An arginine on one of the target's helices sits at the heart of this site, where both chains of an antibody Fv reach it. The target is a DUF370 domain-containing protein from Bacillota. Every structure and every shift in binding here is computed, and none has been checked by measurement.

Here is the target: MFLHVGDDVVVSLKDLILILDLRSAAHAEATRTFLRRCAAEGRVLSGSEANAKSVVVTRDGVHYSPISSLTLMRRANLLRQALPGQLVW

And here is our starting antibody: VH: EVQLVESGGGLVQPGGSLRLSCAASGFTFRDYDAHWVRQAPGKGLEWVGWIEAYLGWTDYADSVKGRFTISADTSKNTAYLQMNSLRAEDTAVYYCAREDDDLDYWGQGTLVTVSS VL: DIQMTQSPSSLSASVGDRVTITCRASQDIRYYLAWYQQKPGKAPKLLIYSISSLQSGVPSRFSGSGSGTDFTLTISSLQPEDFATYYCQQDQWLPYTFGQGTKVEIK

Here is the predicted structure of the unmutated complex.
Amino acid sequence: MFLHVGDDVVVSLKDLILILDLRSAAHAEATRTFLRRCAAEGRVLSGSEANAKSVVVTRDGVHYSPISSLTLMRRANLLRQALPGQLVW
Amino acid sequence: EVQLVESGGGLVQPGGSLRLSCAASGFTFRDYDAHWVRQAPGKGLEWVGWIEAYLGWTDYADSVKGRFTISADTSKNTAYLQMNSLRAEDTAVYYCAREDDDLDYWGQGTLVTVSS
Amino acid sequence: DIQMTQSPSSLSASVGDRVTITCRASQDIRYYLAWYQQKPGKAPKLLIYSISSLQSGVPSRFSGSGSGTDFTLTISSLQPEDFATYYCQQDQWLPYTFGQGTKVEIK
Repeated sequence: MFLHVGDDVVVSLKDLILILDLRSAAHAEATRTFLRRCAAEGRVLSGSEANAKSVVVTRDGVHYSPISSLTLMRRANLLRQALPGQLVW
Repeated sequence: EVQLVESGGGLVQPGGSLRLSCAASGFTFRDYDAHWVRQAPGKGLEWVGWIEAYLGWTDYADSVKGRFTISADTSKNTAYLQMNSLRAEDTAVYYCAREDDDLDYWGQGTLVTVSS
Repeated sequence: DIQMTQSPSSLSASVGDRVTITCRASQDIRYYLAWYQQKPGKAPKLLIYSISSLQSGVPSRFSGSGSGTDFTLTISSLQPEDFATYYCQQDQWLPYTFGQGTKVEIK
């Protein structure tokens, strides 16, 4: 089961850890430090910080997405409901 | 400029069918979800259904499930609402709306009247 | 389904009045709360998303507040163009659900 995260990019729901909101005024320093570390380690898998509304965090790295965190979270939740017996932590 | 334009409304008999279109410009349904919301005359807003057009995910209100089908043609940047087995209680203005956080842009609506 | 209950269903006010509309969700909807304005014969227009964030082009006299299950839309100084019907909406879970609307009329 895949989640479309914009710009013709899909991620597996099994690999999805969390979705970060980049448009919040409370964009925390810890989040920026995490994302800088991902960039330094070559773990920015797609997209760019320019015009990104969210970050999709997966087991393999992160995707910058032009799609809002709210929309992506709803898509992910609906897809999890379509996969009976699958647990996402 | 973001714009949505609904079309296809009209008068139809109970048990009949009608197909609504929602043509979008200024954005693409490849990236933005579409919702259909209806408003019966003099009443409030009722969510009808949703589509994520890239992978083809849909969901529907219980009141229309099994009778209505939402689809999209991303090459035409248009969403559709196929309404079958129409009932008098389906009489409403039907809006399509784009989702970005919330329903940030709406079309003008198209009136569907189900009457003998 | 999450039920949204607005109060009052209608009110009369004069230009310059402070107007307050409340909305209650049947369960915790966190910050997934939006407000819409609708004028007769027109589509709804998004005013506020995520409880308190103003949509682009919305005047600063509109504000939103609340948390969890209880939310408020406030118009600090009512203007002639603000006479309309207002809806709250939860967008945490499908089906999206709306309050029944609050009609704001000229006194």

We number each chain sequentially, not by an antibody scheme, which makes that arginine Arg74. Antibody residues are labelled heavy-chain or light-chain; the others are the target's. We compare each mutant with the reference, the best design so far.

We begin with heavy-chain Asp31His and Asp100Ile. The first aspartate sits near the like-charged Asp7, and the second forms a salt bridge with Lys53. This mutant's predicted binding falls far short of the reference's. It has no reliable pose, so the lost bridge is only a suspect.

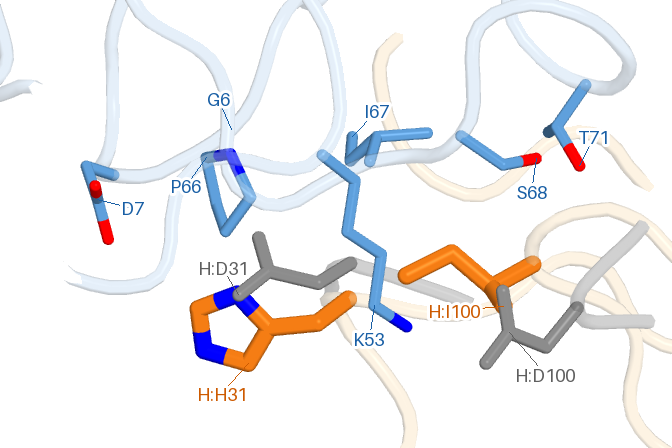
Heavy-chain Asp31His and Asp100Ile are laid onto the earlier pose, old side chains gray and new ones orange, with target residues including Asp7 and Lys53 in blue. Only one of the repeated predictions is pictured each time, with dashes for its possible hydrogen bonds; the text goes by what most predictions agree on, which may be fewer bonds.

Heavy-chain Arg30Lys changes a residue that pairs with Asp8 and makes a backbone hydrogen bond to His4. With it in place, modelled binding is about the same. Lysine keeps the charge and both contacts, which probably explains the tie. The reference stands.

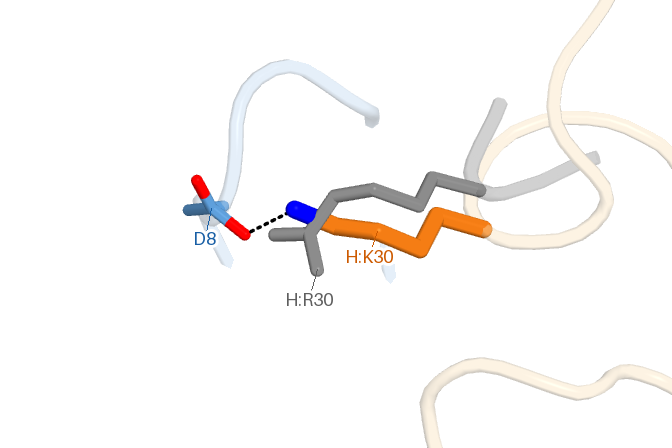
Heavy-chain Arg30Lys appears with target Asp8.

Now we combine heavy-chain Arg30Lys with light-chain Asp91Gly, whose aspartate holds Arg74 by packing, a salt bridge and a backbone hydrogen bond. The prediction is that this antibody plausibly binds better. Glycine keeps only the backbone bond, while heavy-chain Asp102 picks up a bridge to Arg74, heavy-chain Lys30 meets Asp7, and light-chain Tyr31 meets Leu70. Since lysine alone is neutral, glycine seems to matter, perhaps by letting the loops resettle around Arg74. We carry both forward.

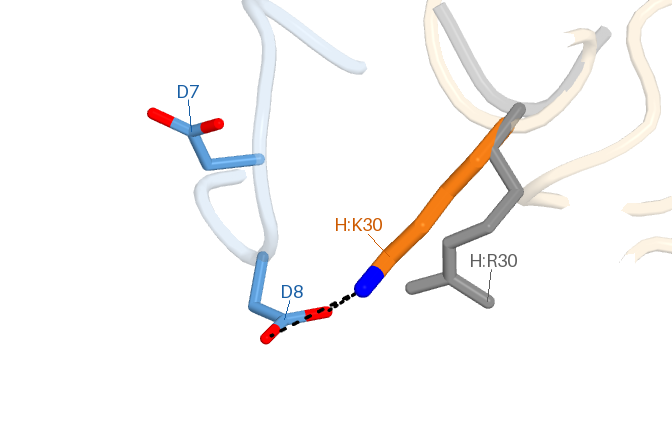
Heavy-chain Arg30Lys appears with target Asp7 and Asp8.

Heavy-chain Leu55Asn and Asp102Tyr replace a leucine lying against Phe2, His4 and Val10, and that new partner of Arg74. The computed outcome is a loss of binding, and we keep neither. With no dependable pose, we can only guess that the nonpolar cover or the charge is missed.

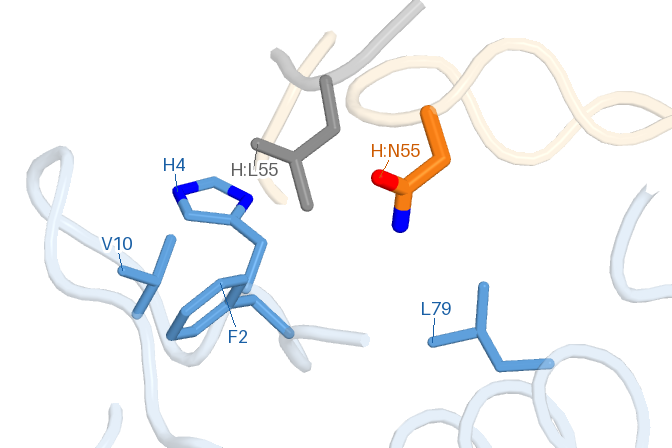
Heavy-chain Leu55Asn is shown with target Phe2, His4, Val10 and Leu79.

Light-chain Tyr31Glu removes a ring resting on Leu70. Predicted binding parallels that of the reference, which stays. Glutamate only grazes Leu70, while heavy-chain Tyr54 gains a hydrogen bond to the Asp8 backbone, so the lost packing seems minor or compensated.

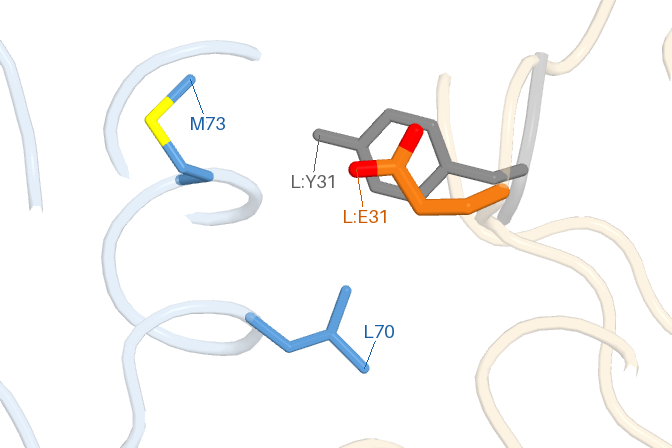
Light-chain Tyr31Glu is shown with target Leu70 and Met73.

Heavy-chain Ala34Met alters a residue with no lasting target contact. With methionine in place, modelled binding is stronger, and we adopt it. Methionine makes no lasting contact either. Elsewhere a bond to Ser68 shifts from heavy-chain Asp100 to heavy-chain Asp101, but the contacts don't explain the gain.

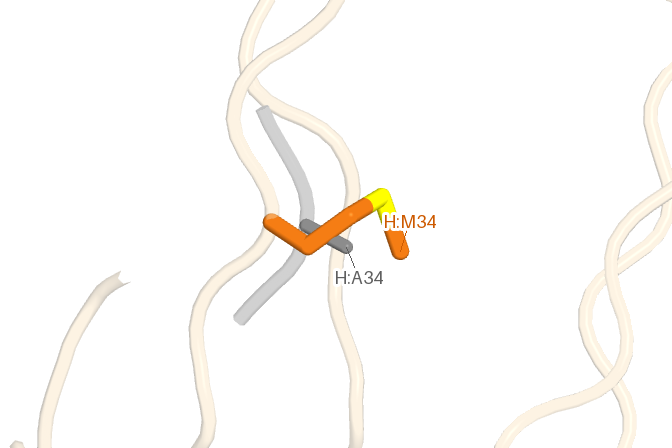
Heavy-chain Ala34Met has no target residue close enough to draw.

Next come heavy-chain Tyr32Phe, Tyr54Phe and Trp57Arg, with light-chain Trp93Gln. The first tyrosine brushes Lys53 and Arg75; the second covers His4, Asp8 and Val10 and hydrogen-bonds to Asp8. The tryptophans touch Leu79 and Asn77, respectively. By prediction, this mutant plausibly binds better, and all four enter the reference.

Heavy-chain Phe32 now lies against Ile67, heavy-chain Phe54 keeps its packing without the hydrogen bond, and heavy-chain Arg57 adds a bond to the Phe2 backbone. Light-chain Gln93 lets go of the target. The new nonpolar contact may help, but we can't apportion credit.

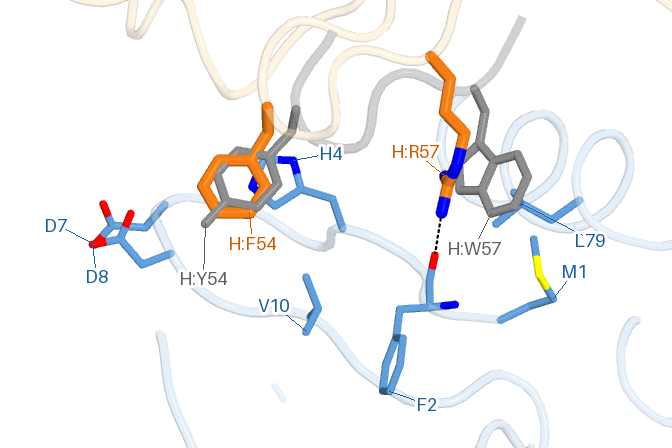
Heavy-chain Tyr54Phe and Trp57Arg appear with target residues including Phe2, His4, Asp8, Val10 and Leu79.

Consider heavy-chain Lys30Leu and Asp33Ala with light-chain Gly91Thr and Tyr96Lys. The lysine bridges Asp7 and Asp8, the aspartate bridges Arg75, and both light-chain residues hydrogen-bond to Arg74. The predicted outcome is a large loss of binding, so we discard them. No trustworthy pose emerges, though removing charge pairs while putting a positive charge near Arg74 is a likely cause.

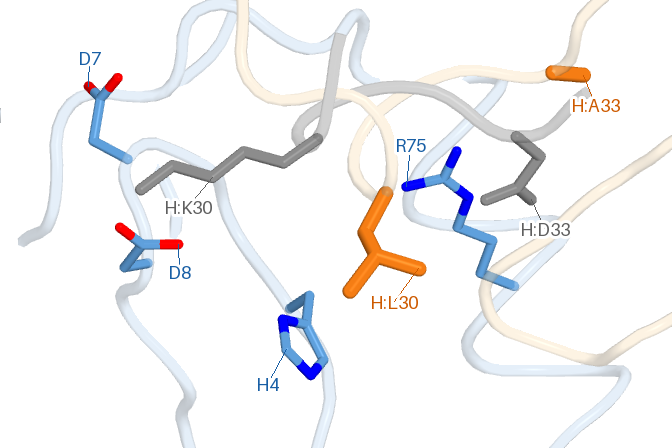
Heavy-chain Lys30Leu and Asp33Ala appear with target His4, Asp7, Asp8 and Arg75.

Heavy-chain Asp33Tyr again replaces the partner of Arg75, while light-chain Tyr32Phe alters a ring that touches Leu70 and Arg74 and hydrogen-bonds to Asn77. In computed binding, the pair underperforms the reference. The new tyrosine leans on Arg75 without a salt bridge, and the phenylalanine retains only Arg74. Packing apparently doesn't repay the lost polar contacts.

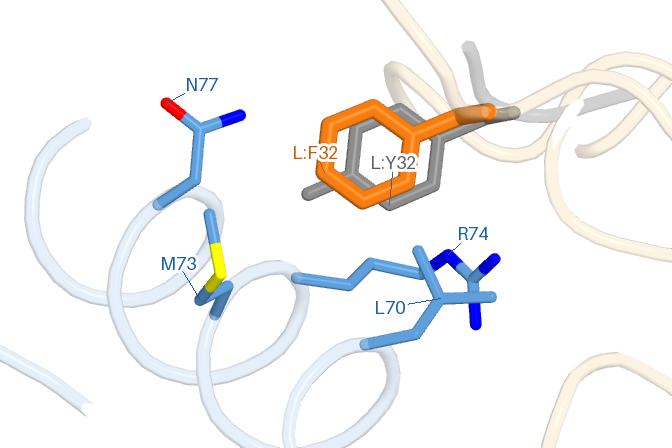
Light-chain Tyr32Phe is drawn with target Leu70, Met73, Arg74 and Asn77.

Heavy-chain Asp101His changes an aspartate that bridges Arg23 and hydrogen-bonds to Ser68 and Thr71. With histidine in place, predicted binding is weaker. It lies against Leu70 and makes backbone bonds to Thr71 and Arg74, but gives up Arg23 and Ser68, which probably suit a small carboxylate better.

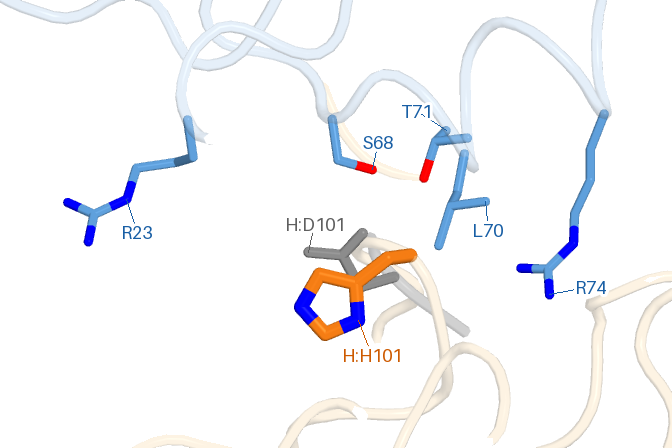
Heavy-chain Asp101His is drawn with target Arg23, Ser68, Leu70, Thr71 and Arg74.

From the same reference, take heavy-chain Lys30Arg, Asp33Trp and Arg57Ala with light-chain Tyr32Gln. In order, the old residues engage Asp7 and Asp8; Arg75; Phe2 and Leu79; and Leu70, Arg74 and Asn77. As modelled, the antibody plausibly binds worse. Arginine bridges only Asp8, tryptophan rests on Arg75 and Leu78, alanine merely skims Val88, and glutamine bonds to Arg74. The lost bridges to Asp7 and Arg75 may contribute.

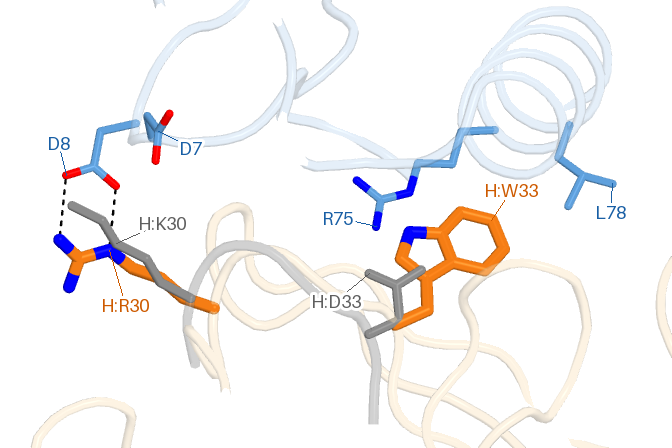
Heavy-chain Lys30Arg and Asp33Trp appear with target Asp7, Asp8, Arg75 and Leu78.

Heavy-chain Asp101Tyr returns us to the aspartate holding Arg23, Ser68 and Thr71. The computed outcome is a loss of binding. Tyrosine hydrogen-bonds to Arg23 and spreads over it, Ser68 and Leu70. As with histidine, added surface seems a poor substitute for negative charge.

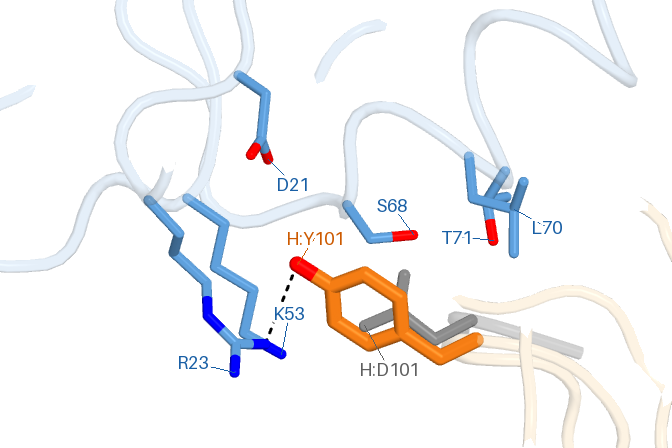
Heavy-chain Asp101Tyr appears with target residues including Arg23, Ser68 and Leu70.

Heavy-chain Lys30Phe and Asp101Leu replace the partner of Asp7 and Asp8 along with the partner of Arg23. This mutant's predicted binding trails the reference's by a wide margin. Phenylalanine just rests on Asp7 and leucine on Leu70, so the cost probably comes from losing salt bridges on two separate patches.

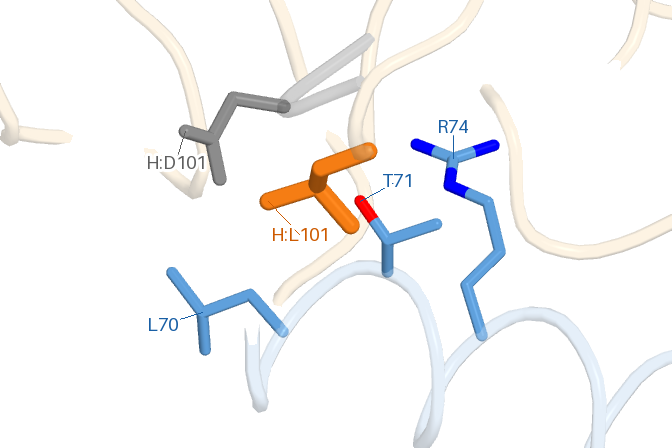
Heavy-chain Asp101Leu is shown with target Leu70, Thr71 and Arg74, the old binder laid onto the new pose.

Now take heavy-chain Phe32Tyr, Phe54Tyr, Asp100Asn and Asp102Ile. One ring touches Ile67 and the other His4, Asp8 and Val10; one aspartate holds Lys53, Ser68 and Thr71, and the other Arg74. With these in place, binding is expected to be weaker, and the reference stands. Heavy-chain Tyr54 regains its bond to Asp8, but the other three make glancing contact at most. The lost bridges and Ile67 packing may share the blame.

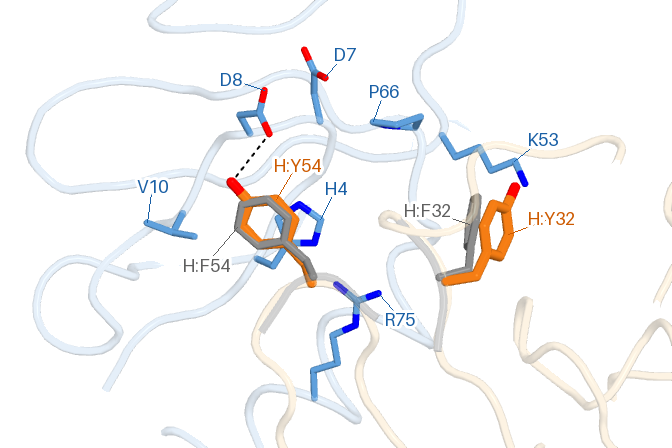
Heavy-chain Phe54Tyr and Phe32Tyr appear with target residues including His4, Asp8, Val10, Lys53 and Arg75.

Heavy-chain Glu52Gln neutralizes an acid that only brushes His4 and Arg75. The calculation says this antibody plausibly binds better, and we keep the mutation. Glutamine touches both just as lightly, and heavy-chain Arg57 loses its bond to Phe2, so the contacts offer no explanation. Perhaps an unpaired charge is costly to shield from water.

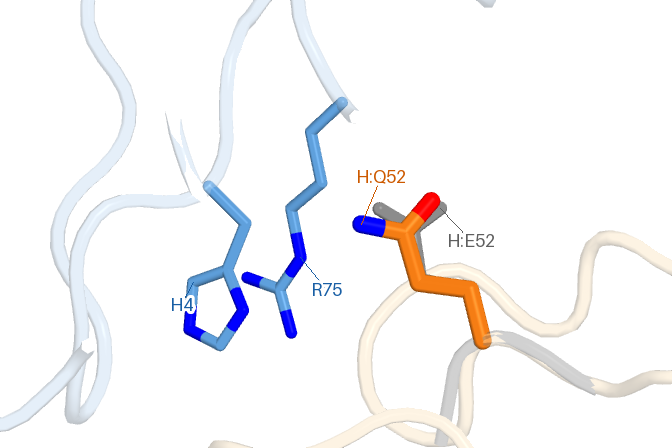
Heavy-chain Glu52Gln is drawn with target His4 and Arg75.

Heavy-chain Asp31Glu and Glu99Asp lengthen one acid and shorten another. The aspartate fits against Gly6 and Ile67, with hydrogen bonds to Asp7 and Arg75; the glutamate lies along Arg74 and bridges it. The predicted outcome is a large loss of binding. The longer acid leaves Ile67 and brings its charge near Asp7, which loses its bridge to heavy-chain Lys30. The shorter keeps its bridge but not its packing. Reach evidently matters, at one position or both.

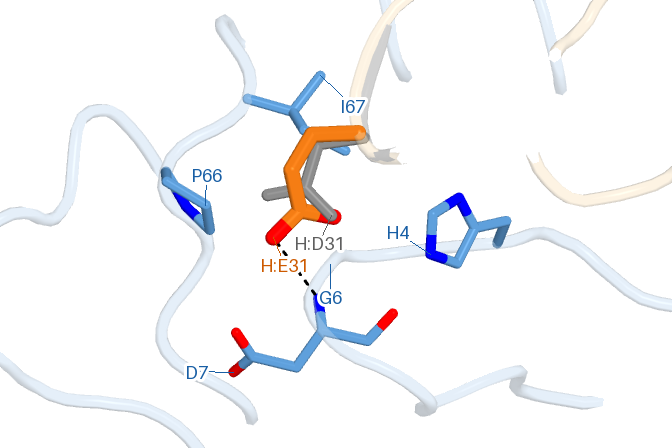
Heavy-chain Asp31Glu appears with target residues including Gly6, Asp7 and Ile67.

Our best design therefore carries heavy-chain Arg30Lys, Tyr32Phe, Ala34Met, Glu52Gln, Tyr54Phe and Trp57Arg, with light-chain Asp91Gly and Trp93Gln. It is predicted to bind far better than the start, in a confidently modelled pose.

Here is its sequence: VH: EVQLVESGGGLVQPGGSLRLSCAASGFTFKDFDMHWVRQAPGKGLEWVGWIQAFLGRTDYADSVKGRFTISADTSKNTAYLQMNSLRAEDTAVYYCAREDDDLDYWGQGTLVTVSS VL: DIQMTQSPSSLSASVGDRVTITCRASQDIRYYLAWYQQKPGKAPKLLIYSISSLQSGVPSRFSGSGSGTDFTLTISSLQPEDFATYYCQQGQQLPYTFGQGTKVEIK

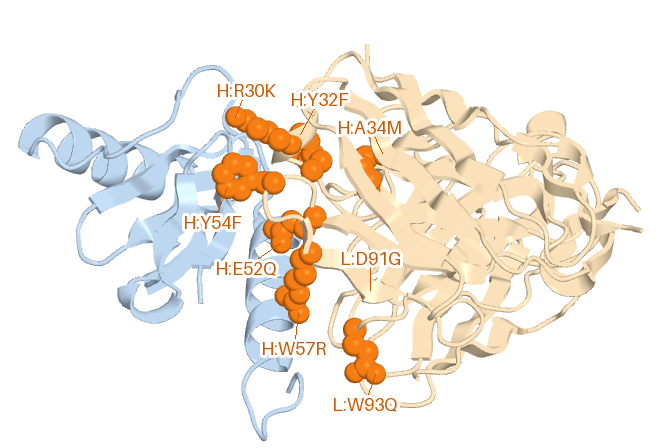
The whole complex shows the target in pale blue and the antibody in pale orange, with side chains changed from the start as orange spheres.

So what does this target want? The predictions favor acids facing its basic residues: heavy-chain Asp33 at Arg75, heavy-chain Glu99 and Asp102 at Arg74, heavy-chain Asp100 at Lys53, and heavy-chain Asp101 at Arg23. The last has the cleanest evidence, from two single mutations. The target's acidic Asp7 and Asp8 suit a positive residue at heavy-chain position 30, beside a short aspartate at 31.

Around those charges, the favored design sets heavy-chain Phe32 on Ile67 and heavy-chain Phe54 on His4 and Val10, and surrounds Arg74 with light-chain Tyr32, Gly91 and Tyr96, though these choices are tested only in combinations. Heavy-chain Met34 and Gln52 each improve predicted binding with little or no direct contact. The predictions argue against trading paired charges for bulk, adding like charge near Asp7 or Arg74, and assuming that aspartate and glutamate are interchangeable.